The target is a bacterial phosphoribosyl-ATP pyrophosphatase.

Target sequence: MNQDDIITLLYETLQERKNADPKKSYVAGLYKRGTKQIAKKMGEEAVELVIDAMRLDAQPDKKKRRESFTEEAADLMFHLLVLLAHHDVPPEDVFDVLRQRLGVGGLVEKASRSQENPE

Starting nanobody binder, numbered sequentially along its chain: QVQLQESGGGLVQPGGSLRLSCAASGRIDDDSAMSWFRQAPGKEREFVAVAAWSGIIKFYADSVQGRFTVSRDDAKNTVYLQMNSLKPEDTAVYYCAIRMPGSRRERPIYWGQGTQVTVSS

Here is the predicted structure of the unmutated complex.
């Protein structure tokens, strides 16, 4: 398994957990409680990341501050992926939005349209 | 709280095999990460292997890839490390660790006390 594919692997595993026992799986429990609970958890992680960012600014050379910040960033990303999976939005759709904002999708589409509609 | 007990360590010749076990005293969420770490004398503790998501997701340190296999028996709350083709460099105290799922405040790491593995002629 290529480590660069961790987002894809995690998303596929999160989709599989829709069929898991909510009493045995944290993620299945989140799905059972629904969008409000998942969004609440994601919001909590976002606040914790802000706090860890401020603590890291205050002590930028402290290894434990950097580790805590990184762990909280991972927690936020994890719960965002749970929310995406709950609504069947693949991470690639999010990445496509980001590519469009950078002009990547538009550049490719523009090149294709030049072939179809020459002036 | 979860208590972890490792077992299965010992003395083995190079090329030999050992199977380590780590039993947890309490219920382990299927989404927990159950890991093995090791620490050789005078060195820092290093990651060896992890079994997450009831063993669906497994990762190994490069130094043990292809030789070690991690597995879980969630009915017994136990993680295993099958160590094959052992080398003197694998000599260390092996520790089991569990990271529970959830937010950081709900996600403590529990450590076992370790079991010694010695690979020597």
């Amino acid at each position: 398994m290529n480590q660069d594919d961790i987002i894809t692997l995690l998303y596929e595993t999160l989709q599989e957990r829709k069929n898991a026992d909510p009493k045995k799986s944290y993620v299945a429990g989140l799905y059972k409680r629904g969008t409000k609970q998942i969004a609440k958890k994601m919001g909590e992680e976002a606040v914790e990341l802000v706090i860890d960012a401020m603590r890291l600014d205050a002590q930028p050379d402290k290894k434990k501050r950097r580790e805590s910040f990184t762990e909280e960033a991972a927690d936020l990303m994890f719960h965002l992926l749970v929310l995406l999976a709950h609504h069947d939005v693949p991470p690639e759709d999010v990445f496509d939005v980001l590519r469009q904002r950078l002009g990547v999708g538009g550049l490719v589409e523009k090149a294709s349209r030049s072939q179809e509609n020459p002036e | 709280q979860v208590q972890l007990q490792e077992s299965g360590g010992g003395l083995v010749q190079p090329g030999g095999s050992l199977r380590l076990s780590c039993a947890a005293s309490g219920r382990i969420d299927d989404d927990s990460a159950m890991s093995w770490f090791r620490q050789a004398p005078g060195k820092e503790r290093e990651f060896v292997a992890v079994a997450a998501w009831s063993g669906i997701i497994k990762f190994y340190a490069d130094s043990v890839q292809g030789r070690f296999t991690v597995s879980r028996d969630d009915a017994k709350n136990t993680v295993y490390l099958q160590m094959n083709s052992l080398k003197p460099e694998d000599t260390a105290v092996y520790y089991c660790a569990i990271r529970m799922p959830g937010s950081r405040r709900e996600r403590p790491i529990y450590w076992g006390q370790g079991t010694q593995v010695t690979v020597s002629s």

Every structure here, and every gain, loss or tie in binding, is computed rather than measured.

Does D31L/G102R/R105Y leave the binder's predicted affinity intact? In CDR1, D31 forms a salt bridge with target R17 and hydrogen-bonds to target S25 and the backbone of Y26 and V27. In CDR3, G102 grazes target Y26, D75 and H79, and R105 pairs with target E48.

Prediction: No, affinity drops sharply, and no reliable complex emerges. Leucine cannot reproduce aspartate's polar bonds, which may explain the loss, though the other mutations could contribute.

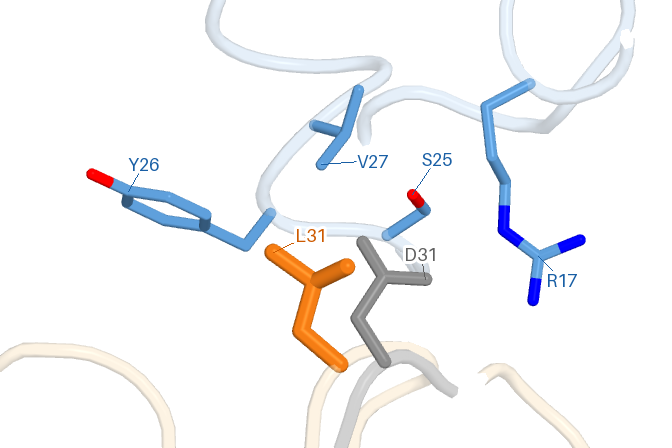
D31L is overlaid on the parent pose beside target R17, S25, Y26 and V27, with the old side chain gray, the new one orange and target residues blue. Throughout, dashed lines are the polar contacts of just the one model drawn; the description keeps to bonds found in a majority of the models.

With D31E/W53Y/G102V, does the modelled binder become less sticky? Besides D31 and G102, this changes W53 in CDR2, which rests against target L10, T13, L14, R17, V27 and F78.

Prediction: Yes, much less sticky, with no dependable placement. Glutamate keeps the charge at position 31 but may reach too far for the same hydrogen bonds. Its effect cannot be separated from the others.

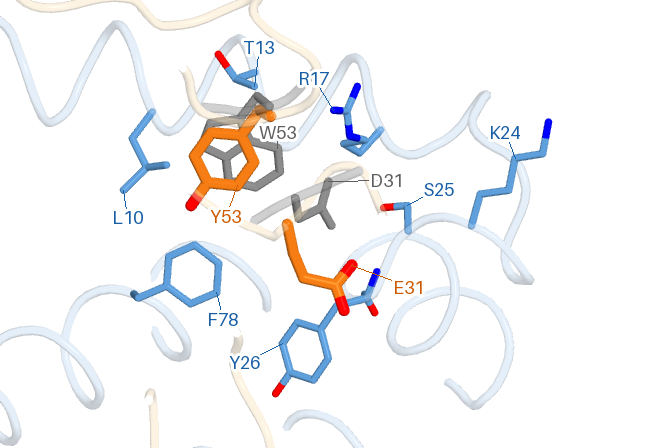
W53Y and D31E are overlaid on the parent pose near target L10, T13, R17, Y26 and F78.

Would you expect D29T/F59Y/R107K to loosen the binder's hold? D29 lies against target S25 and Y26 and hydrogen-bonds to the Y26 backbone. F59 touches target I6, and R107 pairs with target D75.

Prediction: Yes, it loosens greatly, leaving the binding mode uncertain. The mutations look mild, but short, branched threonine may fit the target's loop poorly.

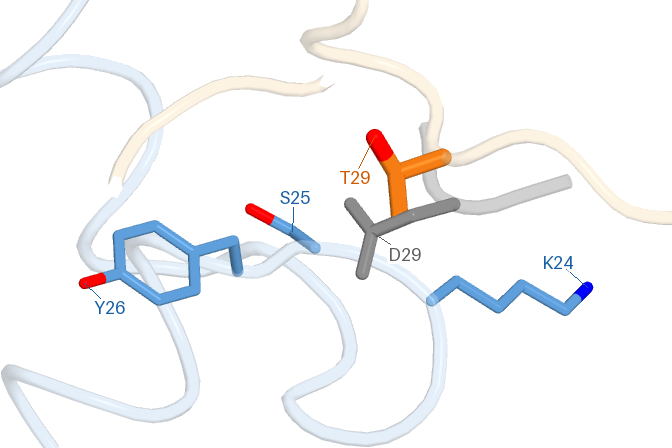
D29T is shown with target K24, S25 and Y26.

Would W53G/G102F/P108R be a predicted step backward? W53 covers a largely hydrophobic patch of the target, G102 makes only glancing contact, and P108 has no lasting partner.

Prediction: Yes, binding worsens greatly, and no trustworthy pose is found. Glycine probably leaves that patch bare, while phenylalanine may crowd CDR3.

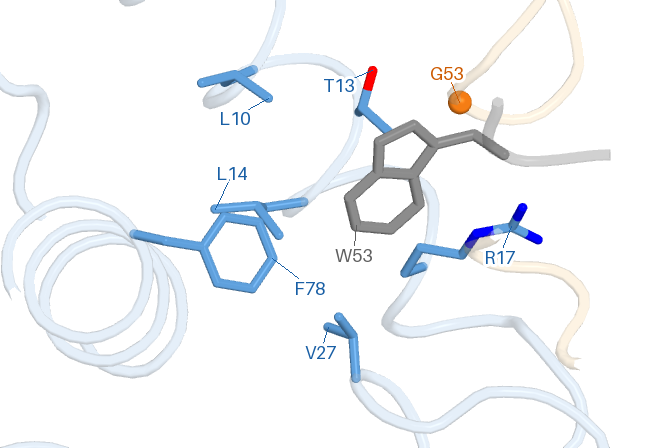
W53G is shown with target L10, T13, L14, R17, V27 and F78.

Does I56R/P108R/I109Y leave predicted affinity intact? I56 in CDR2 brushes target E16 and R17, while P108 and I109 make no persistent contact.

Prediction: Affinity actually increases, and this variant becomes the parent sequence. R56 lies against target E16 and forms a salt bridge with it, although W53 loses target L10. R108 and Y109 gain no stable partners, so the new charge pair is the likeliest explanation, though it is not tested alone.

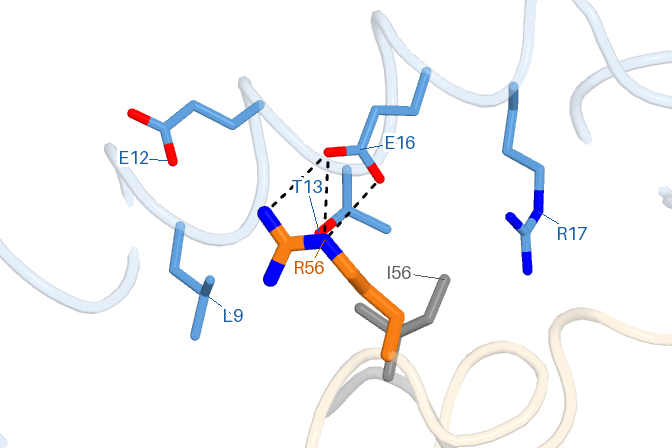
I56R is shown with target L9, E12, T13, E16 and R17.

Is the D29T/D31N/R56S variant expected to be less sticky? D29 and D31 grip the target's loop around S25, D31 also pairs with target R17, and R56 pairs with target E16.

Prediction: Yes, far less sticky, with no credible complex. Neutral side chains cannot keep either salt bridge, a plausible cause, and threonine may again be a poor fit.

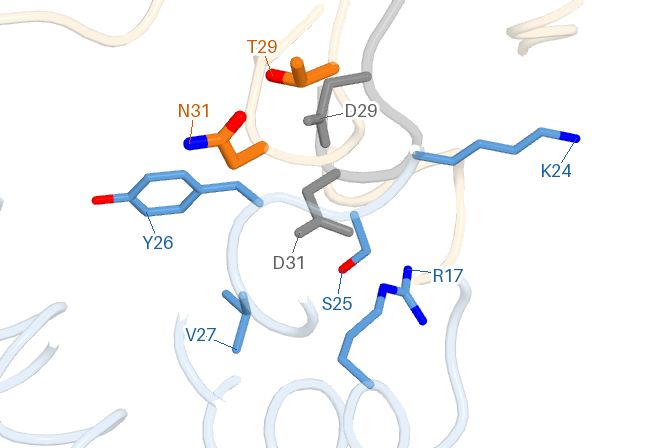
D31N and D29T are shown with target R17 and K24 through V27.

Would you expect W53Y/S54D/R105F to loosen the hold? W53 now contacts target T13, L14, R17, V27 and F78. S54 skims target R17, and R105 pairs with target E48.

Prediction: No, it tightens, giving a new parent sequence. Y53 sits against target L10, T13 and R17, while D54 only brushes R17 and F105 only brushes E48. Binder R27 also loses a hydrogen bond to the backbone of target K24. These contacts do not explain the gain, but they show that tyrosine is acceptable at position 53.

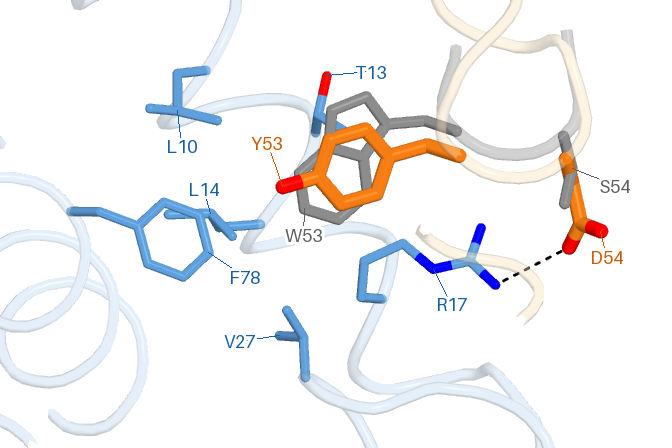
W53Y and S54D are shown with target L10, T13, L14, R17, V27 and F78.

Would R99Y/R104Q/F105K be a predicted step backward? In CDR3, R99 pairs with target D75. R104 forms salt bridges with target D52 and E72 and hydrogen-bonds to S68, while F105 grazes target E48.

Prediction: No, more like standing still, so the parent sequence stays. Y99 hydrogen-bonds to target D75. Q104 disengages, but K105 takes over target D52 and S68. Binder R108 picks up target E45 and E72, and the G102 backbone bonds to target K41. The loop seems to compensate by presenting other positive residues to this acidic surface.

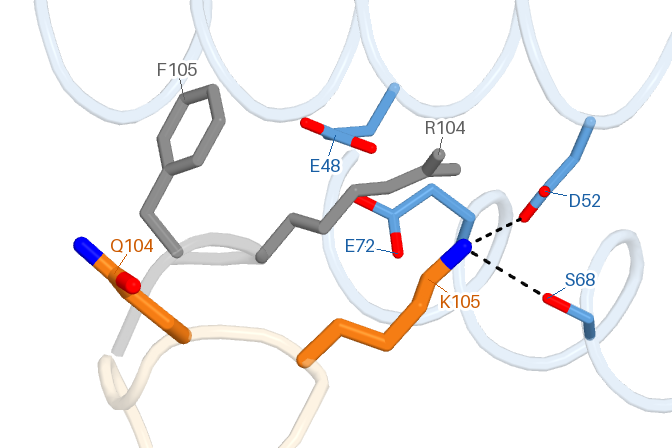
F105K and R104Q are shown near target E48, D52, S68 and E72, with the old binder overlaid on the new pose.

Does D31N/Y53M/P101I leave predicted affinity intact? D31 links target R17 to the neighboring loop, Y53 meets target L10, T13 and R17, and P101 rests on target Y26.

Prediction: No, affinity falls steeply, and the pose is unresolved. Asparagine has aspartate's shape without its charge, and methionine lacks tyrosine's flat ring. Either loss could matter.

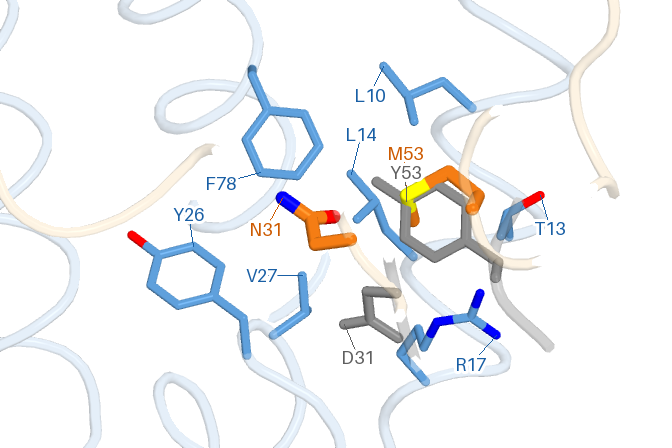
Y53M and D31N are shown with target L10, T13, L14, R17, Y26, V27 and F78.

With D31E/F105H/E106M, does the modelled binder become less sticky? D31 holds its usual polar network, F105 skims target E48, and E106 has no regular partner in this parent.

Prediction: Yes, much less sticky, with no convincing placement. Since the other replaced residues contribute little contact, suspicion falls on D31E. Charge alone appears insufficient without the right length.

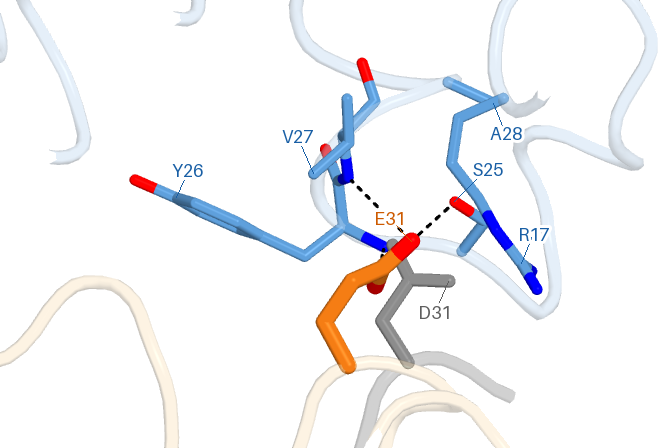
D31E is shown with target R17 and S25 through A28.

Would you expect D29N/F59Y/R104L to loosen the hold? D29 contacts target S25 and Y26, F59 now touches target L9, and R104 engages target E48, D52, S68 and E72.

Prediction: Yes, it loosens greatly. N29 preserves the loop contacts, Y59 meets target Q3 instead of L9, and L104 merely grazes target E45, E48 and E72. Unlike R104Q, which came with a lysine next door, R104L gives up its salt bridges without replacement. That is a likely cause, though F59Y may share the blame.

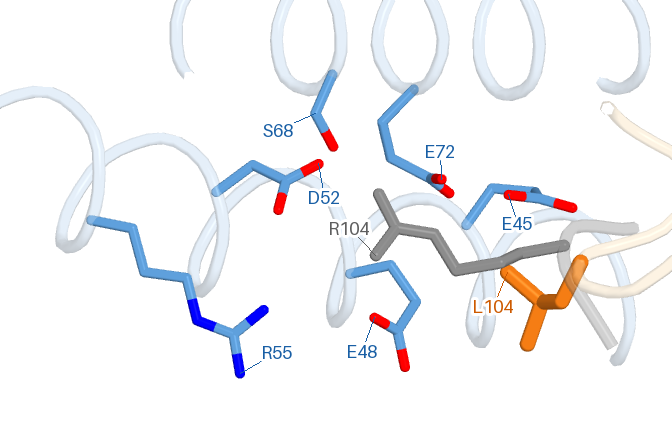
R104L is shown with target E45, E48, D52, R55, S68 and E72.

Would D31L/F59G/F105A be a predicted step backward? D31 bonds to target R17 and the loop, F59 touches target L9, and F105 lightly contacts target E48.

Prediction: Yes, a long step backward, with no reliable pose. Removing the aromatic rings may cost some packing, but a hydrophobic residue in D31's polar site is the recurring suspect.

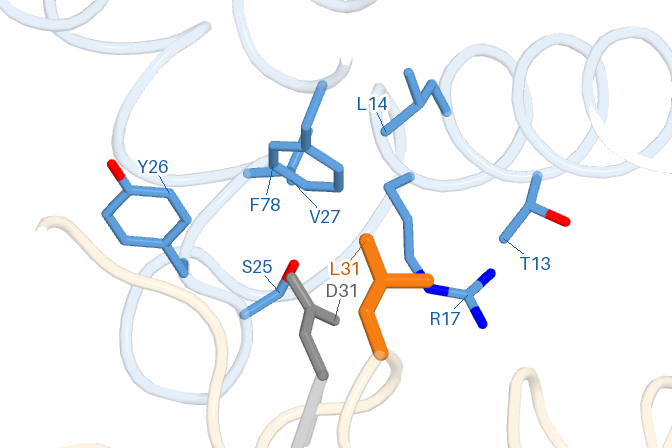
D31L is shown with target T13, L14, R17, S25, Y26, V27 and F78.

Does D29N/G102D/E106N leave predicted affinity intact? D29 hydrogen-bonds to the backbone of target Y26, G102 brushes target Y26 and E45, and E106 lacks a lasting contact.

Prediction: Yes, affinity is about the same, and the parent sequence is retained. N29 keeps its contacts and adds the backbone of target K24. D102 rests on target Y26 and pairs with K41, N106 bonds to target D75, and binder S103 bonds to target K41 and E45. Y53, however, loses target L10. The new polar bonds may do little more than replace bonds to water.

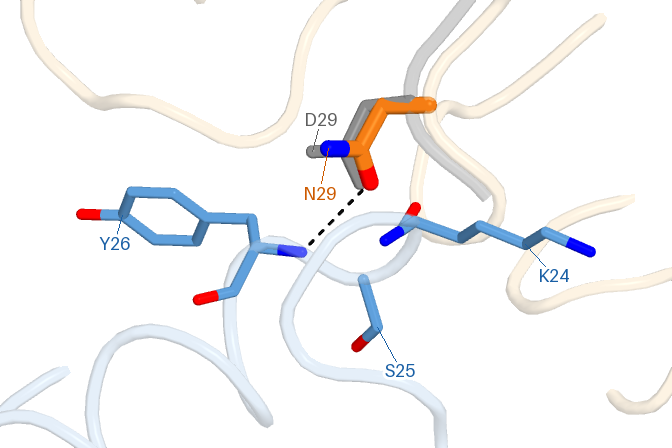
D29N is shown with target K24, S25 and Y26.

Is the D31H/F59I/G102L variant expected to be less sticky? D31 pairs with target R17 and bonds to the loop, F59 meets target L9, and G102 skims target Y26 and E45.

Prediction: Yes, far less sticky, and the complex is poorly defined. Histidine is bulkier than aspartate and lacks its negative charge, so it probably disrupts the network. Leucine at position 102 may add crowding.

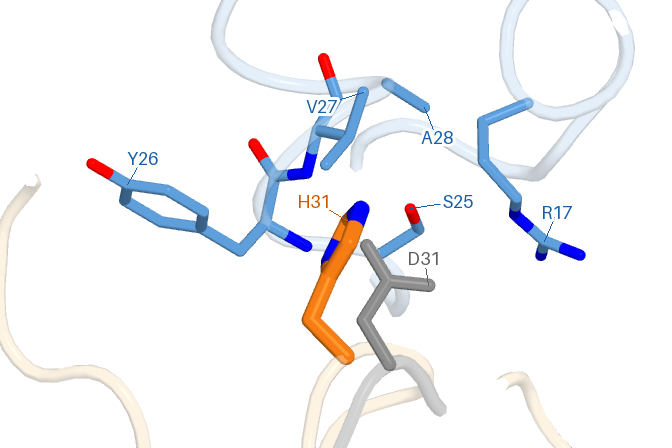
D31H is overlaid on the parent pose beside target R17 and S25 through A28.

Would you expect K58L/F59N/P101I to loosen the hold? K58 has no consistent target contact, F59 touches target L9, and P101 lies against target Y26.

Prediction: No, it tightens, and this becomes the parent sequence. L58 and N59 make no sustained contact, but I101 reaches both Y26 and F78 of the target. Better hydrophobic packing plausibly drives the gain, though it is not isolated. The earlier loss with P101I therefore probably arose from D31N or Y53M.

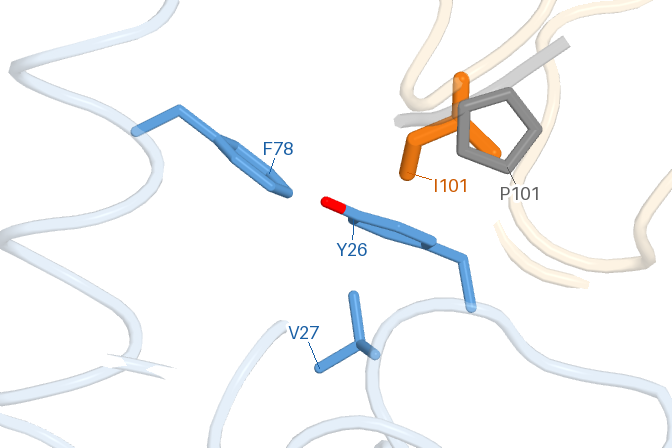
P101I is shown with target Y26, V27 and F78.

Would D29E/D31S/I101V be a predicted step backward? D29 and D31 hold the target's loop, D31 also pairs with target R17, and I101 contacts target Y26 and F78.

Prediction: Yes, binding worsens greatly, and no dependable pose remains. Serine cannot form the salt bridge, glutamate may overshoot the loop, and valine has less reach than isoleucine. Any of these could contribute.

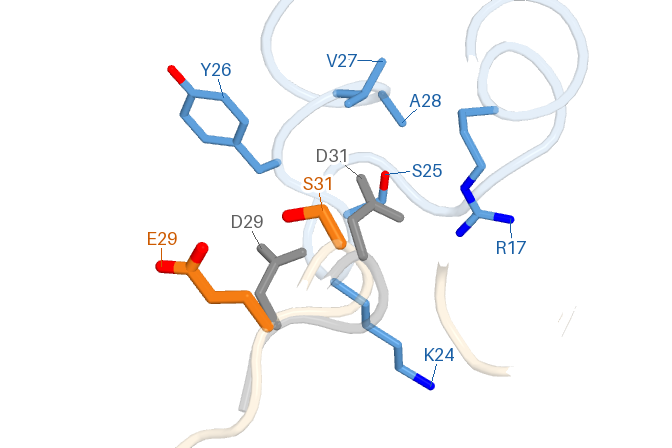
D31S and D29E are overlaid on the parent pose near target R17 and K24 through A28.

The best design carries I56R/P108R/I109Y, W53Y/S54D/R105F and K58L/F59N/P101I. It is predicted to bind far better than the starting nanobody, with a confidently modelled interface.

Final sequence: QVQLQESGGGLVQPGGSLRLSCAASGRIDDDSAMSWFRQAPGKEREFVAVAAYDGRILNYADSVQGRFTVSRDDAKNTVYLQMNSLKPEDTAVYYCAIRMIGSRFERRYYWGQGTQVTVSS

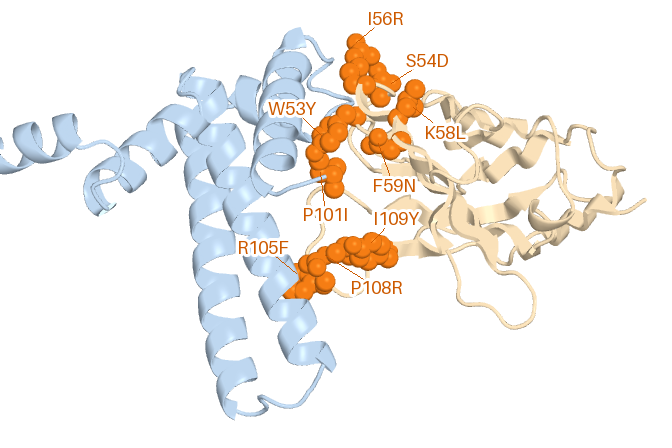
The final complex shows the target in pale blue and the binder in pale orange, with side chains that differ from the start as orange spheres.

The predictions favor a polar grip on the target's K24 to V27 segment, supported by packing against nearby helices. Binder D31 appears central, with a short acidic side chain that reaches both target R17 and the backbone of Y26 and V27. Every variant replacing it fares far worse, although each carries other mutations. Binder D30 bonds backbone to backbone with target K24, and position 29 suits aspartate or asparagine.

On the helices, the predictions favor an aromatic residue at binder position 53 against target L10, T13 and R17, and I57 against target L9 and T13. They also favor arginine at 56 for target E16, despite the like charge of nearby R17, and isoleucine at 101 for target Y26 and F78. Binder position 59 needs no aromatic ring.

They argue against replacing D31, stripping the ring from position 53, or removing R104's charge without compensation. Threonine or glutamate at 29 and bulky or hydrophobic residues at 102 also appear only in variants predicted to bind far worse.